Nanobody mutations against a Chloroflexota response regulator

The target is a response regulator from a Chloroflexota bacterium: METSAQARKVVLVVEDDEAIGQLIADAISDEPGYCAIHVAAPAAAIEATKHVTPDVMVVDVRLPGMSGFELYDRLKRDPRTSKVPVLFETASGAEALSEFRRRGIATYIKKPFDLNVVVAYVKRLASGPSAGSPLASARPRRA

The starting nanobody (VHH), numbered sequentially along the chain: QVQLQESGGGLVQPGGSLRLSCAASGTTVSIRILGWYRQAPGKERELVASIGIRGGTQYAESVEGRFTISRDNVKNTLYLQMNSLKPEDTAMYYCRDYRTNSWGQGTQVTVSS

Structure prediction before any mutation:
């Protein structure tokens, strides 16, 4: 029984550009009730989800080794993460839009982005119809 | 109470340089996420650059490589160094504190021969 912030939402930011990733993580962590973890590679994102189920993920479409779409598909196949909402960030490109449409993804932002818009999307995703399962968050005050 | 005041705008020829300053009071720039925005006549305000607490930055594509956002923690001031200025950079420039959504009054930059 330690902190009054036990209901904090955890956001996992997957972005290979260190400057942009830190900026997004700073903006999210500056929001009361939120904390962000930034990882620079899809493998690190998968590893992080073995230890915590994030309430929201922010995922760059273009990542080294594995696209943000492939990462999304892998997370959807794992019951621990299949319901975690994802906000995509994209530089542009008609092919990204096709992939969004094919998967029924409506939640994405184009770079460069207003950080308040990023935070607003994250908050909306965390508060949506099935905002973060109580079991997935494992917060003492919710239990 | 966060208050922001921009300065350093002016009239400059294409290819010239300016450095905008944003003096902050009621806060310390080193612990804030800050940004520069601009608004040209008849257009919506648009992001120019942002800087995070740990120094991470983001730039609009139209200014990347020409503009640099920075801060001086001793002077408690945010800067925008603008090089290779173009007529399309003509706008009112505003600084912003993201946490409080506070804005300055703006400083005019006009790039014209």
């Amino acid at each position: 029984m330690e902190t009054s912030a036990q209901a904090r939402k955890v956001v996992l930011v997957v972005e290979d550009d260190e400057a942009i990733g830190q900026l997004i993580a700073d903006a999210i962590s500056d929001e009361p009730g939120y904390c962000a973890i930034h990882v620079a590679a899809p493998a690190a994102a998968i590893e992080a989800t073995k230890h915590v189920t994030p309430d929201v993920m922010v995922v760059d479409v273009r990542l080294p080794g594995m696209s943000g779409f492939e990462l999304y598909d892998r997370l959807k196949r794992d019951p621990r993460t299949s319901k975690v909402p994802v906000l995509f960030e994209t530089a542009s490109g008609a092919e990204a839009l096709s992939e969004f449409r094919r998967r029924g993804i409506a939640t994405y932002i184009k770079k460069p982005f207003d950080l308040n818009v990023v935070v607003a999307y994250v908050k909306r995703l965390a508060s949506g119809p099935s905002a973060g399962s109580p079991l997935a968050s494992a917060r003492p005050r919710r239990a | 109470q966060v208050q922001l005041q921009e300065s350093g705008g002016g009239l400059v020829q294409p290819g010239g340089s300016l450095r905008l300053s944003c003096a902050a009071s009621g806060t310390t720039v080193s612990i804030r996420i800050l940004g520069w925005y601009r608004q040209a006549p008849g257009k919506e305000r648009e992001l120019v650059a942002s800087i995070g607490i740990r120094g991470g930055t983001q730039y609009a594509e139209s200014v990347e490589g020409r503009f640099t956002i920075s801060r001086d923690n001793v002077k408690n001031t945010l800067y925008l160094q603008m090089n290779s200025l173009k007529p399309e950079d003509t706008a009112m420039y505003y600084c912003r504190d993201y946490r409080t959504n506070s804005w300055g009054q703006g400083t005019q930059v006009t790039v014209s021969s």

Structures and outcomes alike are computed, so a prediction rather than an experiment decides how each mutant fares.

Mutant 1. R99Y, applied to the starting design, yields a much looser predicted binder. Arg99 in the binder's CDR3 forms a salt bridge with Asp30 on a target helix. With tyrosine there, the nanobody cannot be placed reliably on the target, which suggests that a neutral ring is no substitute for the charge pair. The starting design remains the current lead.

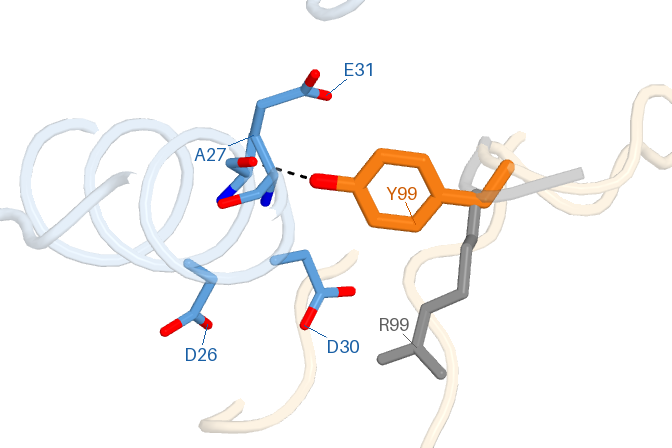
R99Y, with the old side chain in gray, the new one in orange and target Asp26, Ala27, Asp30 and Glu31 in blue. These views use one predicted model apiece and draw its polar contacts as dashes; the text goes by what most predictions agree on, which may be fewer bonds.

Mutant 2. Compared with the current lead, the binder carrying Y59V shows a loss of predicted affinity. Tyr59 in CDR2 only grazes target Pro112. Valine makes no lasting contact with the target, and binder Ile33 stops resting against target Asp30. Since the tyrosine contributes so little direct contact, the effect may be indirect. Tyr59 stays.

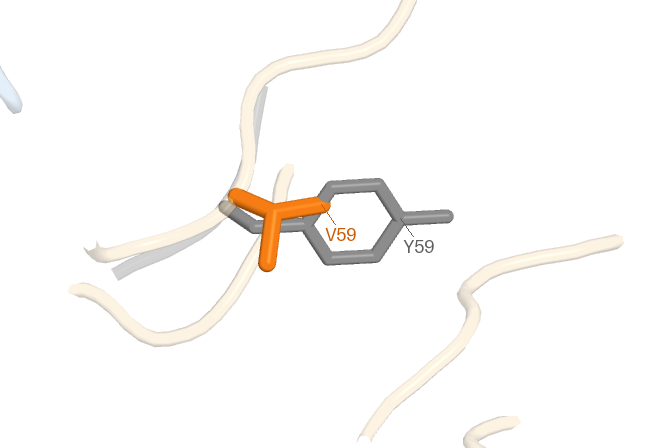
Y59V, with no target residue close enough to be drawn.

Mutant 3. Y59L weakens modelled binding to the target. Leucine brushes target Pro112 just as tyrosine does, so the contacts do not explain the loss. With both aliphatic replacements falling short, the aromatic side chain may help support the binder's own structure around CDR2. The current lead is unchanged.

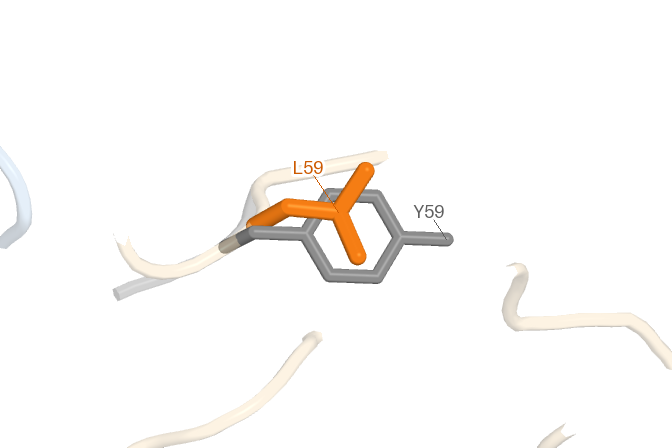
Y59L, with no target residue near enough to appear.

Mutant 4. Y98G, when placed in the current lead, shifts predicted binding very unfavorably. Tyr98 in CDR3 lies against Leu115, in a second helical stretch of the target. Glycine removes the side chain, and no dependable complex emerges. Lost hydrophobic cover for Leu115 is a likely cause, perhaps along with a more flexible loop. The mutation is dropped.

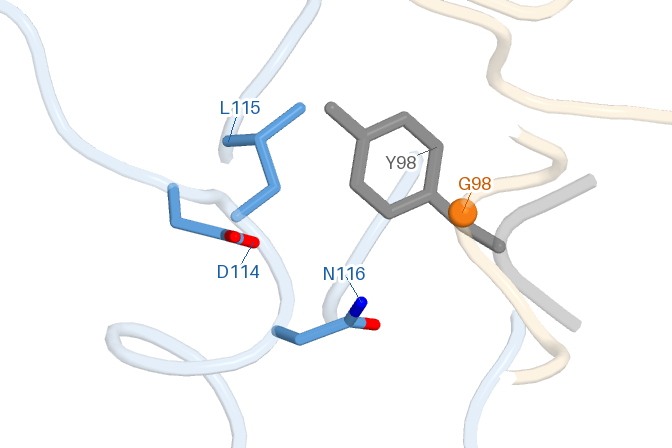
Y98G beside target Asp114, Leu115 and Asn116.

Mutant 5. What G56F does to computed binding is weaken it sharply. Gly56 in CDR2 skims target Ala19, Gln22 and Leu23, whereas the phenylalanine mutant has no well-defined position on the target. A glycine this close to a helix probably leaves too little room for a ring, or takes a backbone shape that other residues resist. Gly56 stays.

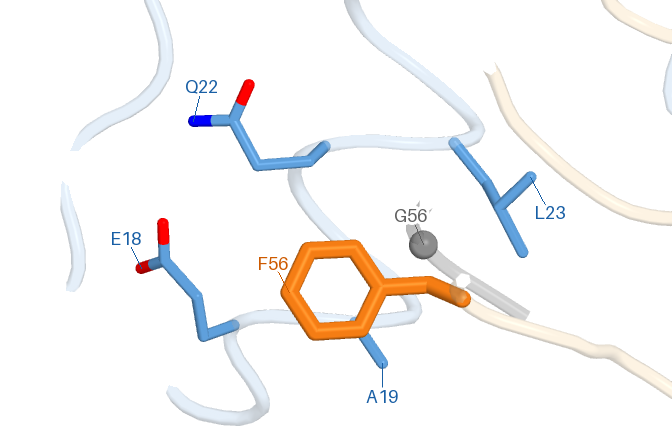
G56F beside target Glu18, Ala19, Gln22 and Leu23.

Mutant 6. Y98M, applied to the current lead, yields a looser predicted binder. Methionine keeps the contact with target Leu115, and the loss is milder than with glycine. Because the contact survives, the reason is uncertain, though a flexible chain may cover the leucine less well than a broad, rigid ring. Tyr98 is retained.

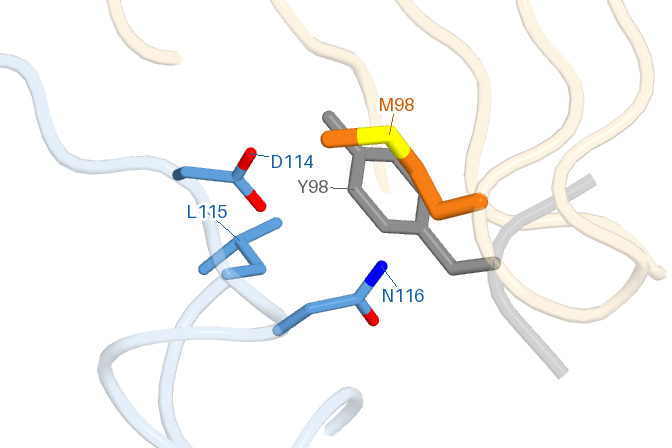
Y98M beside target Asp114, Leu115 and Asn116.

Mutant 7. Relative to the current lead, the binder carrying I33E shows a large loss of predicted affinity. Ile33 in CDR1 sits against target Asp26, Ala27 and Asp30. With glutamate, the arrangement of the complex becomes uncertain, plausibly because a hydrophobic contact gives way to a negative charge between two aspartates. The mutation is not kept.

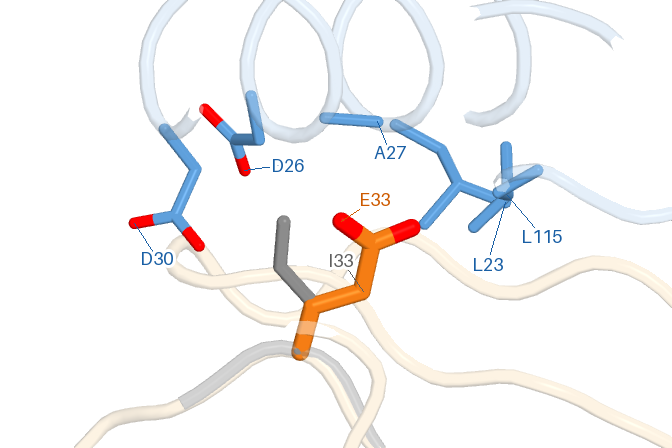
I33E laid onto the earlier design's pose, with target Leu23, Asp26, Ala27, Asp30 and Leu115.

Mutant 8. I53R leaves modelled binding essentially unchanged. Ile53 in CDR2 hydrogen-bonds through its backbone to target Asp26. Arginine keeps that bond, lies against Asp26, hydrogen-bonds to its backbone and forms salt bridges with both Asp26 and Asp30. Meanwhile, binder Ile33 loses contact with Asp30. That loss, or the cost of ordering and desolvating a long charged chain, may cancel the gains. The current lead keeps Ile53.

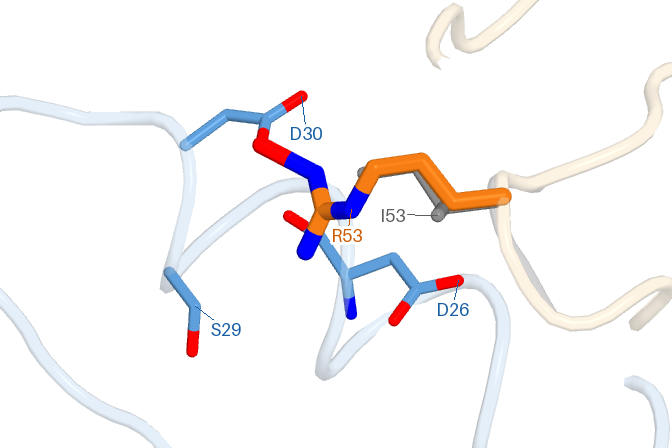
I53R beside target Asp26, Ser29 and Asp30.

Mutant 9. R54H, when placed in the current lead, shifts predicted binding favorably. Arg54 in CDR2 rests against target Gln22 and Asp26, making a backbone hydrogen bond and a salt bridge to the aspartate. Histidine preserves the packing and the backbone bond, and trades the salt bridge for a side-chain hydrogen bond. A compact polar ring seems to suit this part of the helix better than a long cation. This mutant becomes the current lead.

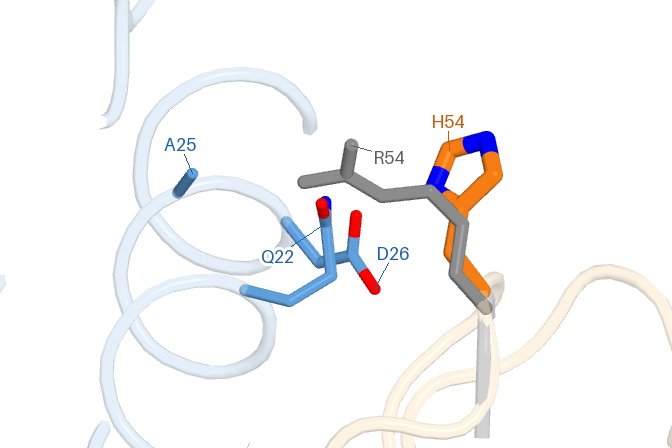
R54H beside target Gln22, Ala25 and Asp26.

Mutant 10. What I53F does to computed binding is strengthen it. The backbone hydrogen bond to target Asp26 persists, and the phenyl ring now lies against Asp26 and Asp30, which isoleucine does not. Arginine reaches the same two residues without a gain, so shape may count for more than charge here. I53F joins R54H in the current lead.

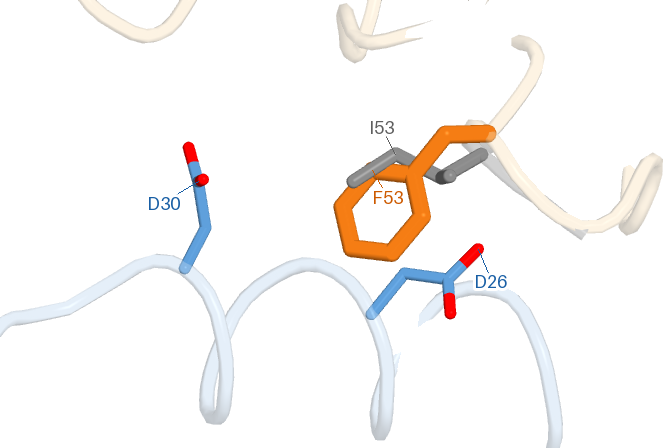
I53F beside target Asp26 and Asp30.

Mutant 11. H54E, applied to the current lead, yields a far looser predicted binder. Binder His54 touches target Gln22 and Asp26 and hydrogen-bonds to the latter, while the glutamate mutant finds no convincing bound arrangement. Arginine and histidine can both donate a hydrogen bond to Asp26, but a carboxylate would be expected to repel it. His54 stays.

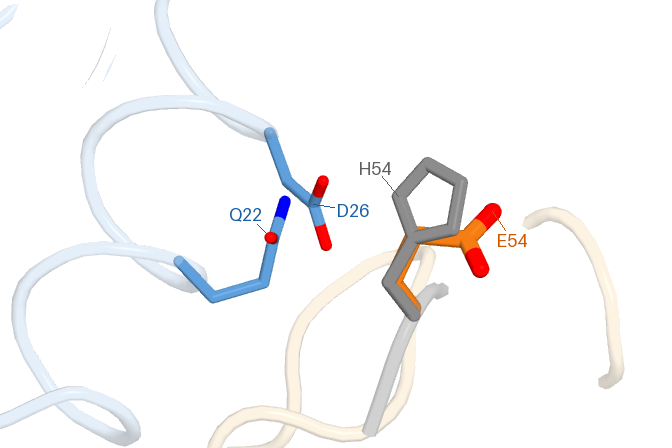
H54E laid onto the earlier design's pose, with target Gln22 and Asp26.

Mutant 12. Compared with the current lead, the binder carrying I33L shows a gain in predicted affinity. Leucine keeps the contacts with target Asp26 and Ala27, gives up Asp30 and reaches Leu115, spanning both helical stretches. Binder Arg32 now lies against target Asp30 and forms a salt bridge with it, and binder Tyr98 gains a backbone hydrogen bond to target Asn116. Binder Phe53 loses its packing against Asp26 and Asp30. Moving the side-chain branch point appears to let the interface settle differently. I33L is carried forward with I53F and R54H.

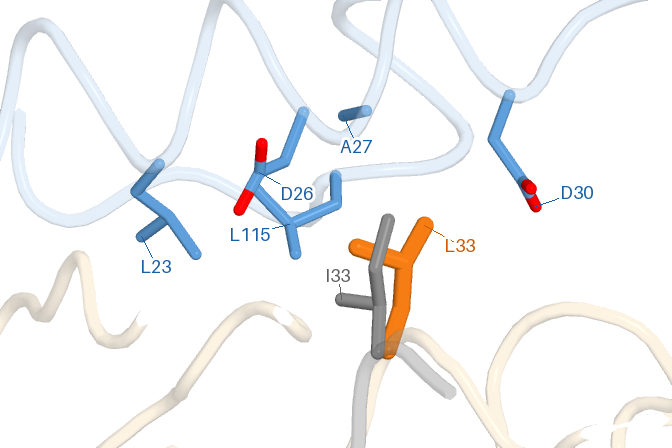
I33L beside target Leu23, Asp26, Ala27, Asp30 and Leu115.

Mutant 13. Y98Q weakens modelled binding to the target. In the current lead, Tyr98 contacts target Leu115 and Asn116. Glutamine keeps the Leu115 contact and the backbone bond to Asn116, and adds a hydrogen bond to the Leu115 backbone, but no longer packs against Asn116. Binder Leu33 also parts from Leu115, and binder Phe53 loses its backbone bond to target Asp26. As with glycine and methionine, the missing ring is the likely cost. Tyr98 stays.

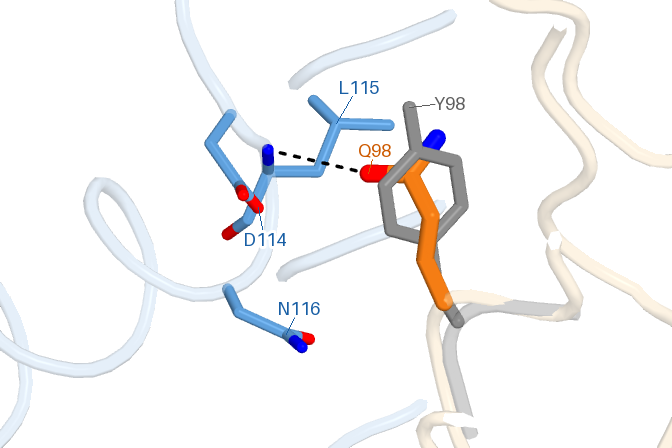
Y98Q beside target Asp114, Leu115 and Asn116.

Mutant 14. N101Y, when placed in the current lead, causes a large unfavorable shift in predicted binding. Neither asparagine nor tyrosine at this CDR3 position touches the target consistently. Binder Tyr37 gains a hydrogen bond to target Asp114, while binder Arg32 loses its packing against target Asp30. These changes hardly account for so large a drop, and an altered CDR3 conformation is only a possibility. Asn101 is retained.

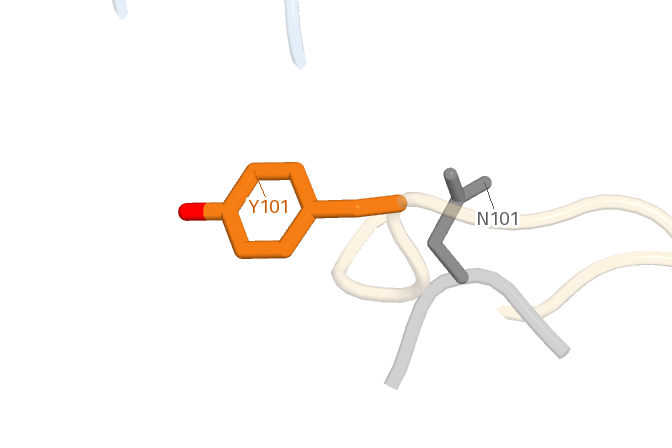
N101Y, with no target residue close enough to be drawn.

Mutant 15. What R99Y does to the current lead's computed binding is weaken it severely. Binder Arg99 still forms its salt bridge with target Asp30, and with tyrosine the complex again cannot be modelled with confidence. Binder Arg32 now pairs with the same aspartate, but apparently cannot stand in for Arg99. The mutation is dropped.

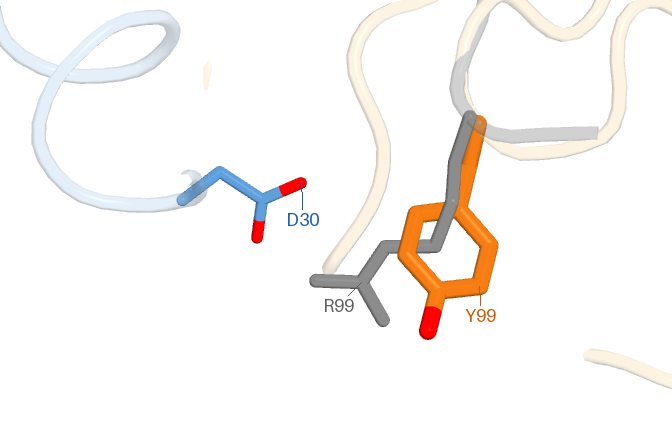
R99Y laid onto the earlier design's pose, with target Asp30.

The best design overall is mutant 12, carrying I33L, I53F and R54H: QVQLQESGGGLVQPGGSLRLSCAASGTTVSIRLLGWYRQAPGKERELVASIGFHGGTQYAESVEGRFTISRDNVKNTLYLQMNSLKPEDTAMYYCRDYRTNSWGQGTQVTVSS

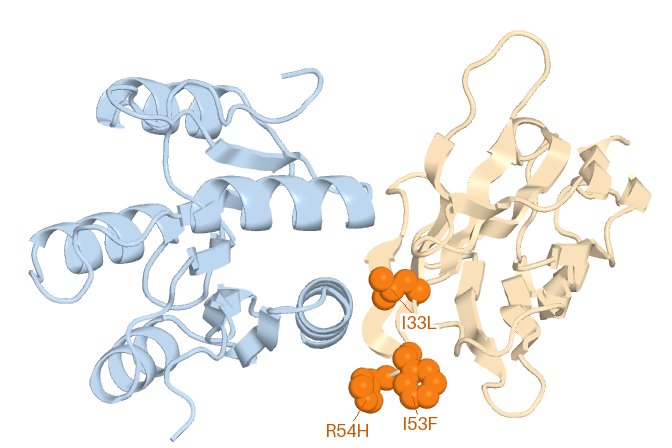
The whole final complex, with the target in pale blue, the binder in pale orange and the side chains changed by I33L, I53F and R54H as orange spheres.

This design is predicted to bind far better than the starting nanobody, and its interface is modelled with confidence. Along the target helix bearing Asp26 and Asp30, the predictions favor positive charge at specific positions. Binder Arg99 and Arg32 pair with Asp30, whereas Asp26 is better served by a compact hydrogen-bonding histidine at position 54. Phenylalanine is preferred at binder position 53, although only its backbone bond to Asp26 persists in the final complex, and extra salt bridges from there bring no gain. Position 33 favors a hydrophobic side chain, with leucine reaching both target Ala27 and Leu115.

On the neighboring target segment, the predictions favor aromatic Tyr98 against target Leu115 and Asn116. Binder Arg96 pairs with target Asp114, and binder Gln58 contacts target Leu23, Pro112 and Phe113, hydrogen-bonding to the Phe113 backbone. Framework Leu47 also meets target Pro112, while binder Thr57 makes backbone hydrogen bonds with Ala19 and Ile20 back on the first helix. These four binder positions are untested by mutation.

The predictions argue against acidic residues at binder positions 33 and 54, a bulky ring in place of Gly56, and giving up the charge of Arg99 or the ring of Tyr98. They also favor keeping Tyr59 and Asn101, which appear to matter despite having little or no direct contact with the target.